# A nanobody against ribosome-associated protein Y

The starting design is a 121-residue nanobody that meets its target, ribosome-associated protein Y from Gallaecimonas, with all three CDRs.

Target sequence: MRIDITSRTQPVTAALEAQIHKQLGKLERFDVPFINPKLIIDRDGMAVVMEATIGLPNGDLVAKARDMDGYAALGALTQKLQRQLKTYLHKPNAHRSARTTRAQALIPASDAA

Starting nanobody: QVQLQESGGGLEQPGGSLRLSCATSGVYGFTNTRGWYRQAPGKQRELVATFSSDGSKNYADFVEGRFTISRDNAKNTVYLQMNGLRPEDTAVYYCHADIHLIDETEPQDYWGQGTQVTVSS

Here is the predicted structure of the unmutated complex.
Amino acid sequence: MRIDITSRTQPVTAALEAQIHKQLGKLERFDVPFINPKLIIDRDGMAVVMEATIGLPNGDLVAKARDMDGYAALGALTQKLQRQLKTYLHKPNAHRSARTTRAQALIPASDAA
Amino acid sequence: QVQLQESGGGLEQPGGSLRLSCATSGVYGFTNTRGWYRQAPGKQRELVATFSSDGSKNYADFVEGRFTISRDNAKNTVYLQMNGLRPEDTAVYYCHADIHLIDETEPQDYWGQGTQVTVSS
Repeated sequence: MRIDITSRTQPVTAALEAQIHKQLGKLERFDVPFINPKLIIDRDGMAVVMEATIGLPNGDLVAKARDMDGYAALGALTQKLQRQLKTYLHKPNAHRSARTTRAQALIPASDAA
Repeated sequence: QVQLQESGGGLEQPGGSLRLSCATSGVYGFTNTRGWYRQAPGKQRELVATFSSDGSKNYADFVEGRFTISRDNAKNTVYLQMNGLRPEDTAVYYCHADIHLIDETEPQDYWGQGTQVTVSS
């Protein structure tokens, strides 16, 4: 999943970026197309604050988490996004469309002609 | 101010067990790795075990399955369960953390003061 990461505090190190992709990558298991995923890292006093916005077909995921440790905030954020994604998938149109779209996307027509 | 506080060291018999604890305070940022190192008199400090932010664990070969690193995130504490202790495990054990504080441009290494582990016949 390509994620637009903005930090308003410290630079985004390779270690932080790898962890962000590992944690938010867990959302890909639900086989839903993600549109313009964004993550903002900020601070509120001594706490690390993370906010994610991920577009979906007919919806979006928006979550915010805070913790004194940034990796704990990232974990909590991921859990909140997973809960919202599960709720989205229980909607009749989203649930059926996501399963059908994935099956069709696994055998795309070739455009290379 | 980041502080690492070790506890749980002491005197033990060969084959015995100890559990070391390391409580961390003053962190507001990203803790990349926590771990344990040890230093015996006249020797260089050496890695014993690490626990990375991704949940992975790493052990030095001399551990030979006798030690287990674990964590309690609610208490900001990392543990080293030491079983099957041997006289060669005698050393000062140091807690270590690699932390990138939110207002710093680079990660830094932080060390505790050490706790003595002595294994004698």

Numbering is sequential along each chain and follows no antibody scheme. Every structure and binding effect here is computed, not measured.

In CDR1, the binder's F30 nestles among target residues Q10, L16, V48, M50, G70 and Y71, and its Y28 rests on target M46. The binder's G29 pairs backbone to backbone with target M68 and G70, while its T31 and N32 hydrogen-bond to target D69 and Y71, respectively.

CDR2 lays S53 against the target's Y71, and the backbone of binder D54 bonds to target K22. CDR3 hydrogen-bonds through H100 to target Q10 and sets I102 against target T9, R43 and V48. Each mutant is built on the current lead, initially this design, and compared with it.

## CDR1 and CDR3 around the target's M46 and Q10

Should Y28F and H100D be adopted, the target is predicted to be held far more weakly. The binder gives up a hydroxyl on the ring beside target M46, and a short acid replaces the histidine bonded to target Q10. The mutant has no reliable pose, so its contacts cannot show which change matters.

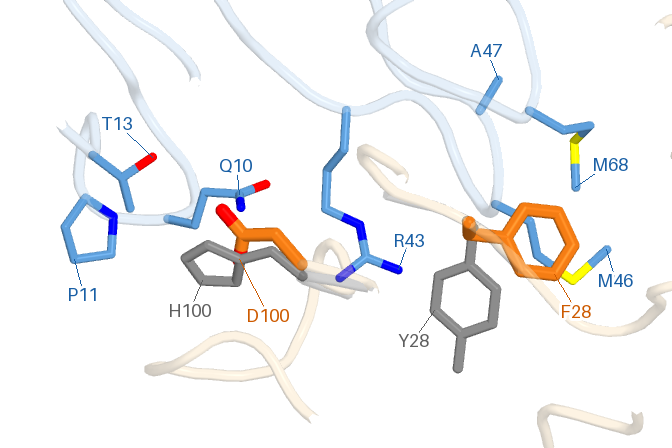
Y28F and H100D overlaid on the lead's pose near target Q10, R43 and M46, with old side chains gray, new ones orange and target residues blue. The close-ups each come from a single predicted structure, whose polar contacts are dashed; the text counts only contacts that most of the models share.

Due to H100Q and I102L, the modelled interaction is undermined. The binder's glutamine preserves both the hydrogen bond and the packing with target Q10. The leucine still reaches target R43 and V48 but loses T9, which may account for the decline, though the glutamine could contribute too.

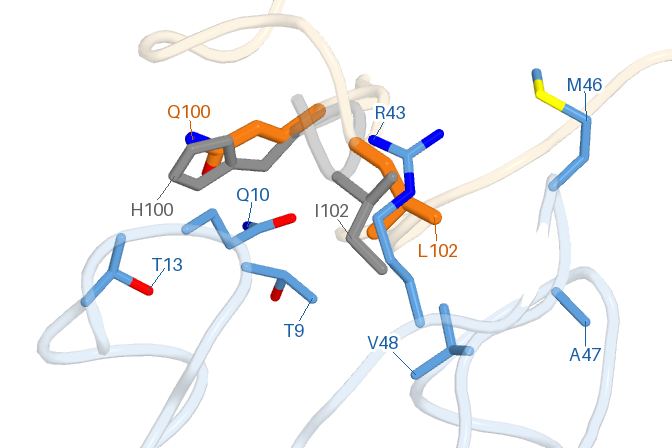
H100Q and I102L with target T9, Q10, R43 and V48.

For the mutant carrying Y28D and H100Y, predicted binding is much weaker than the current lead's. No trustworthy placement emerges. Aspartate is probably a poor substitute for a ring lying on the target's nonpolar M46, and tyrosine may be too bulky beside target Q10.

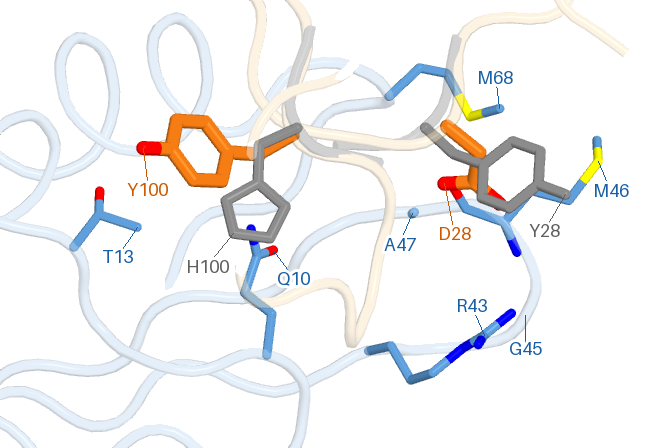
Y28D and H100Y overlaid on the lead's pose near target Q10, T13 and M46.

## The hydrogen bonds of CDR1 and CDR2

Owing to G29Q and D54S, the computed complex weakens severely and its geometry becomes uncertain. Both binder residues were bonding through their backbones, G29 to target M68 and G70, and D54 to target K22. Glycine allows a close approach and unusual backbone angles, so I suspect glutamine fits badly at 29.

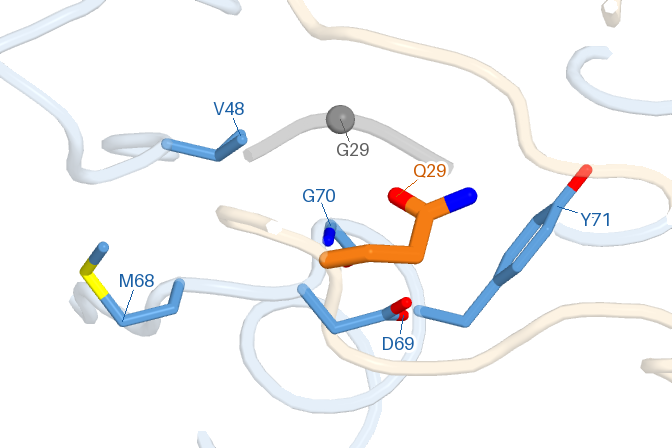
G29Q overlaid on the lead's pose beside target M68, D69 and G70.

With V27R, N32D and D54P in place, the target is expected to be engaged far worse than by the current lead. The binder's V27 only grazed target M68 and D69, whereas its N32 bonded to target Y71 and its D54 to target K22. Aspartate lacks asparagine's donor group and proline constrains the backbone, but without a credible pose these remain possible causes only.

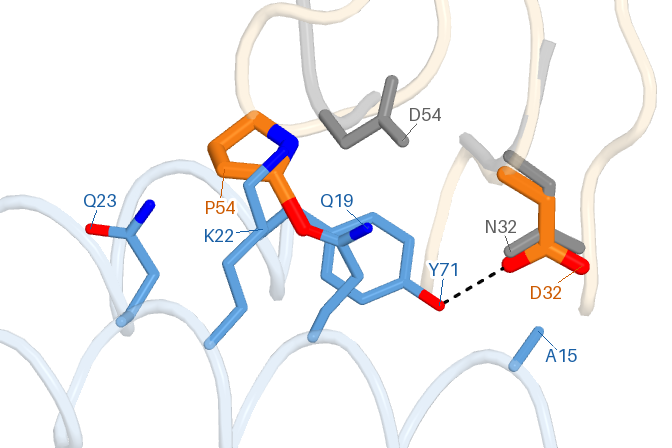
N32D and D54P with target Q19, K22 and Y71.

Should N32D and H100Q be adopted, the predicted hold on the target is much looser, with no dependable arrangement of the chains. Glutamine at binder position 100 previously kept its bond to target Q10, so suspicion falls on the new charge beside target Y71. Neither mutation is tested alone, however.

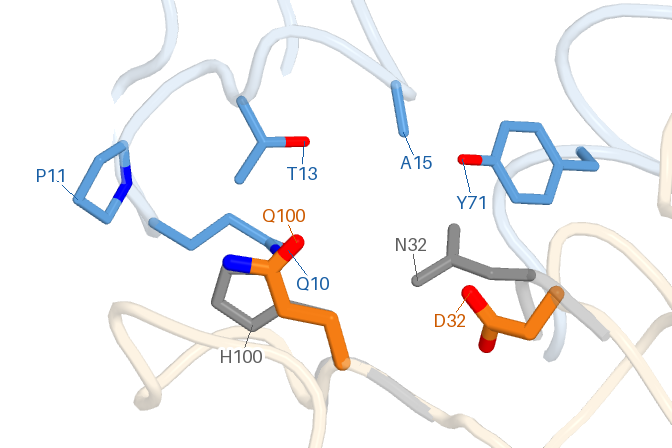
N32D and H100Q overlaid on the lead's pose near target Q10 and Y71.

## The rim at the target's Q19, T9 and D69

Due to S53H and I102L, the predicted interaction is reinforced. The binder's serine touched only target Y71, while histidine keeps that contact and extends to target Q19, packing and hydrogen-bonding there. This time the leucine retains target T9, R43 and V48 and adds a backbone bond to T9.

Elsewhere, binder Y28 gains target R43 and binder H100 gains target T13. The binder's G29 loses its bond to target M68, and its F30 slips off target Q10 and V48. Since I102L also appeared in a less favorable mutant, the histidine's reach is a tempting explanation, but the leucine behaves differently here too. Both mutations enter the current lead.

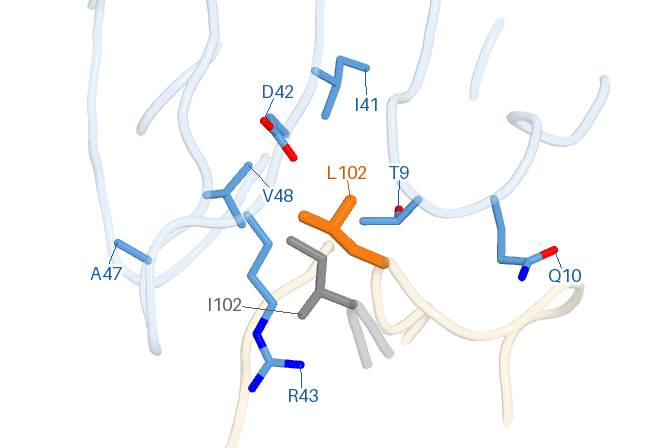
I102L with target T9, R43 and V48.

When the mutations are T31I and T105E, modelled binding is stronger than the current lead's. The binder's isoleucine trades a side-chain hydrogen bond to target D69 for packing, while keeping the backbone bond, so the hydroxyl seems dispensable. The glutamate, like the threonine before it, merely brushes target Q10 and T13.

CDR1 appears to settle in more closely: V27 now leans on target M68, Y28 reaches target A47, and G29 recovers its bond to target M68. Binder H100 loosens from target T13. Both mutations are carried forward, with no way to divide the credit.

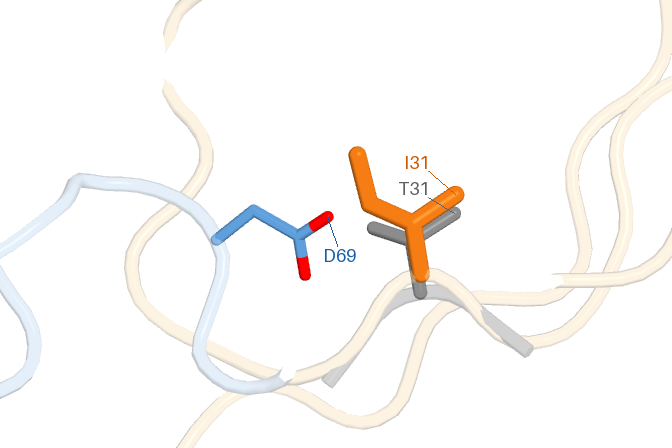
T31I beside target D69.

## The nonpolar patch around the target's L16 and V48

Owing to F30A and I31E, the complex is predicted to weaken greatly, and the nanobody adopts a different pose. Its phenylalanine covered target L16, M50, G70 and Y71, whereas alanine packs only against Y71, with backbone bonds to target T13 and Y71. The glutamate finds no lasting partner. Losing the ring probably leaves the patch unfilled, and an acid may be repelled by target D69.

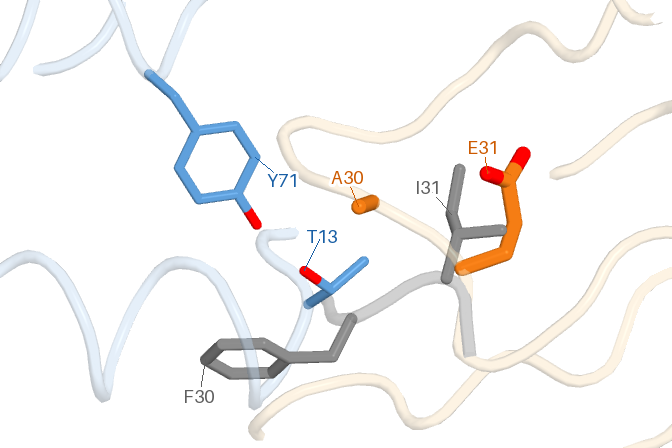
F30A and I31E with target T13 and Y71, the previous binder overlaid on the mutant's pose.

With V27W, H100L and L102F in place, the target is expected to be engaged better than by the current lead, in a shifted pose. Tryptophan keeps valine's contact with target M68 and adds packing and a hydrogen bond with target D69. Leucine at 100 rests on target A15, where histidine by now only skimmed target T13. Phenylalanine at 102 leaves target T9 and R43, keeps V48 and reaches L16, with its backbone bond moving from T9 to Q10.

The binder's Y28 gains target V48 and a bond to the backbone of target D42. Its F30 exchanges target M50 for Q19, its H53 no longer packs against target Q19, and its G29 again loses target M68. Fuller burial of nonpolar surface plausibly outweighs those losses. All three mutations join the current lead.

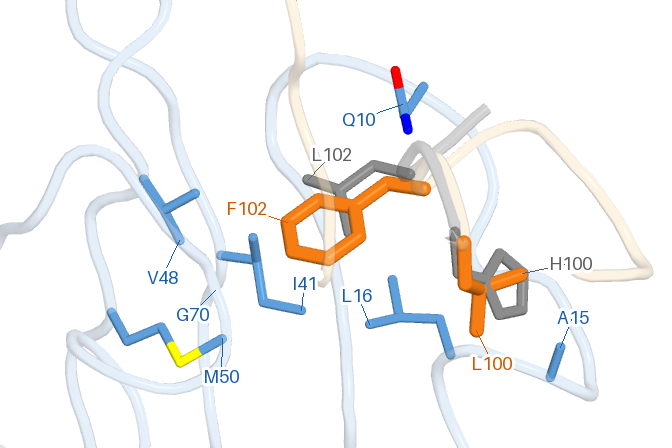
H100L and L102F with target Q10, A15, L16 and V48, the previous binder overlaid on the mutant's pose.

## Around the target's G70 and Y71

Should F30Y and H53D be adopted, the target is predicted to be gripped far less tightly, and no convincing pose is found. The binder's F30 lies among target L16, Q19, G70, Y71 and L74, where an added hydroxyl may lack room or a partner. Aspartate at 53 also removes a ring from against target Y71.

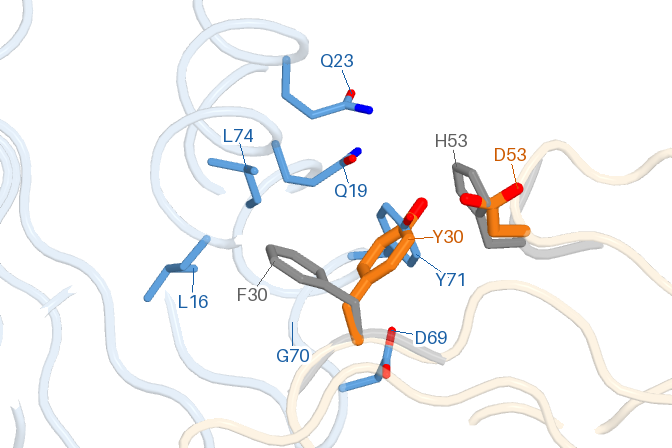
F30Y and H53D overlaid on the lead's pose near target L16, Q19, Y71 and L74.

Due to N32W, H53Y and E104D, the computed interaction is badly undermined, leaving the placement unresolved. The binder's N32 and H53 both touched target Y71, with N32 also hydrogen-bonding to it, so enlarging both may crowd that tyrosine. Binder E104 hardly met target T13 and A15, making it a less obvious cause.

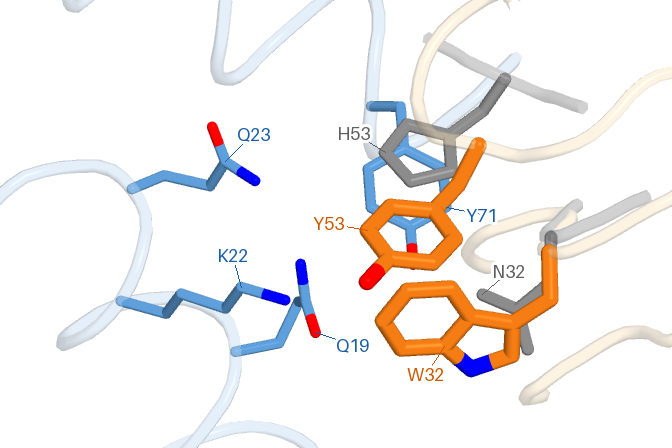
N32W and H53Y overlaid on the lead's pose near target Q19, K22 and Y71.

For the G29P and L100F mutant, predicted binding falls far below the current lead's, and the pose cannot be trusted. Proline has no backbone NH and little freedom to bend, which could disrupt the pairing of binder position 29 with target G70. As with glutamine, losing glycine may itself be the problem, although phenylalanine could also overfill the space at target A15.

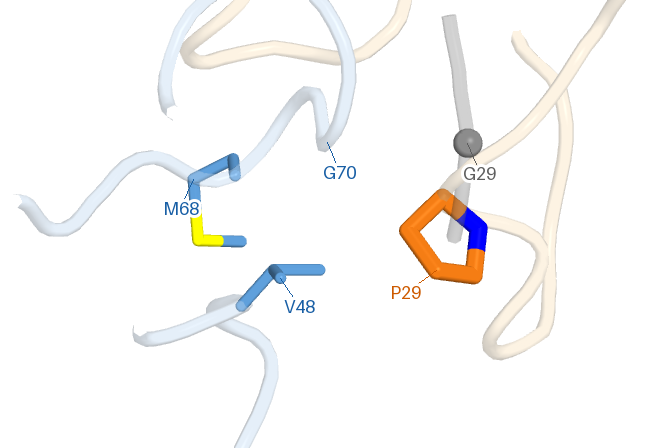
G29P with target V48, M68 and G70.

## The target's surface from D42 to V48

Owing to Y28K and D103H, the modelled complex weakens sharply and has no well-defined pose. The binder's Y28 was touching target Q10, R43, M46, A47 and V48 while bonding to the backbone of target D42. Lysine offers no flat ring and brings positive charge near target R43. Binder D103 had only glancing contact with target Q10 and T13.

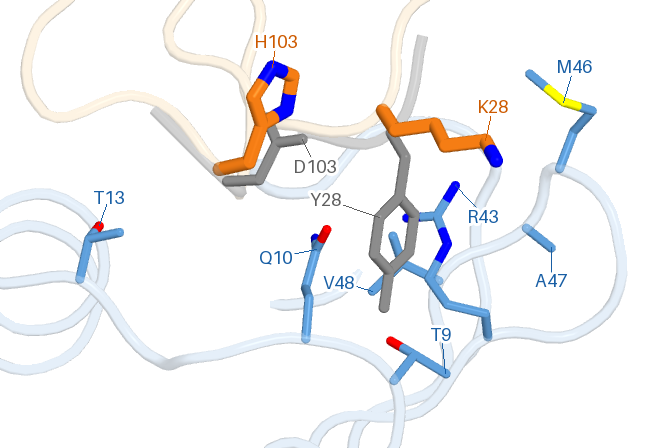
Y28K and D103H with target Q10, T13, R43 and M46.

With W27L, Y28R and H53A in place, the target is expected to be engaged much worse than by the current lead. The binder loses its rings against target M68 and D69, the R43 to V48 stretch, and Y71. Leucine also cannot reproduce tryptophan's side-chain hydrogen bonding. The placement is too uncertain to separate these effects.

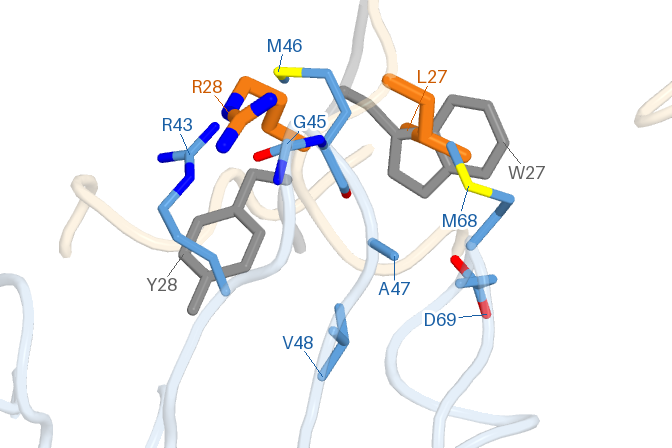
W27L and Y28R overlaid on the lead's pose near target R43, M46, M68 and D69.

Should Y28N, F30G and L100T be adopted, the predicted hold on the target is far weaker, again without a reliable pose. Both central aromatics of CDR1 disappear, and the binder's leucine on target A15 becomes smaller and more polar. Probably too little nonpolar surface remains to seat the nanobody.

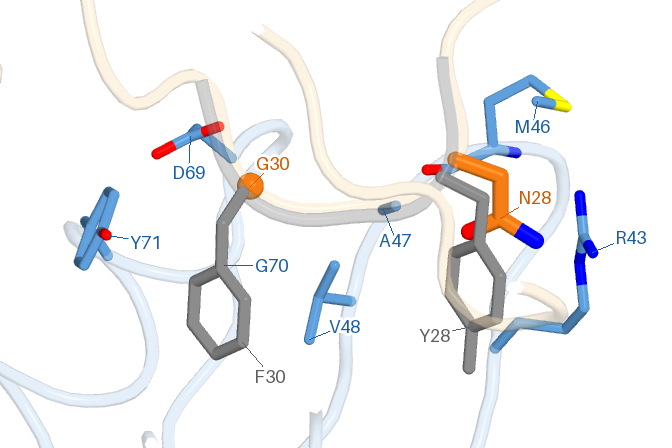
Y28N and F30G overlaid on the lead's pose near target M46, V48, G70 and Y71.

## What the target wants from a binder

The best design overall combines V27W, T31I, S53H, H100L, I102F and T105E. Its interface is modelled with confidence, and its predicted binding is far better than the starting design's.

Final nanobody: QVQLQESGGGLEQPGGSLRLSCATSGWYGFINTRGWYRQAPGKQRELVATFSHDGSKNYADFVEGRFTISRDNAKNTVYLQMNGLRPEDTAVYYCHADILLFDEEEPQDYWGQGTQVTVSS

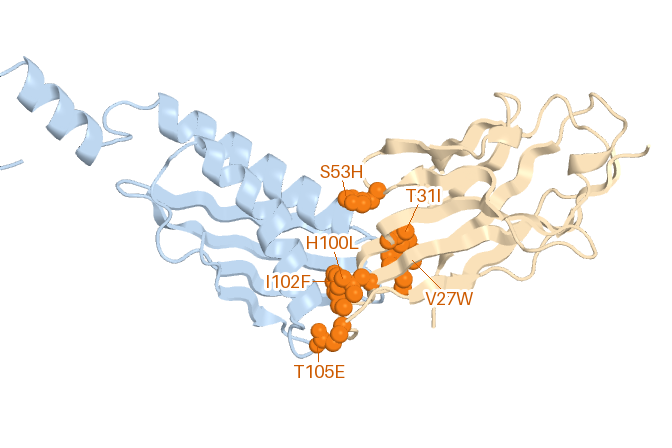
The whole final complex, target pale blue and binder pale orange, with side chains that differ from the start as orange spheres.

The predictions favor an interface carried by the binder's Y28, G29 and F30. That means tyrosine against the target's R43 to V48 stretch and bonded to its D42 backbone, glycine paired with target G70, and phenylalanine among target L16, Y71 and L74. Every mutant that alters one of these is predicted to bind far worse, though each also carries other changes.

Around that core, the predictions favor large or nonpolar binder side chains: W27 on target M68 and D69, I31 on target D69, L100 on target A15, and F102 on target L16 and V48. Target Y71 appears to suit moderately sized, neutral polar neighbors, the binder's N32 and H53. Binder E105 ends up against target T13, but its own contribution is unknown.

The mutations to avoid, by the same predictions, are those that replace the central aromatics or the glycine, put acids at binder positions 31, 32, 53 or 100, or crowd target Y71. Because the mutations come in groups, each of these preferences is an inference from combinations.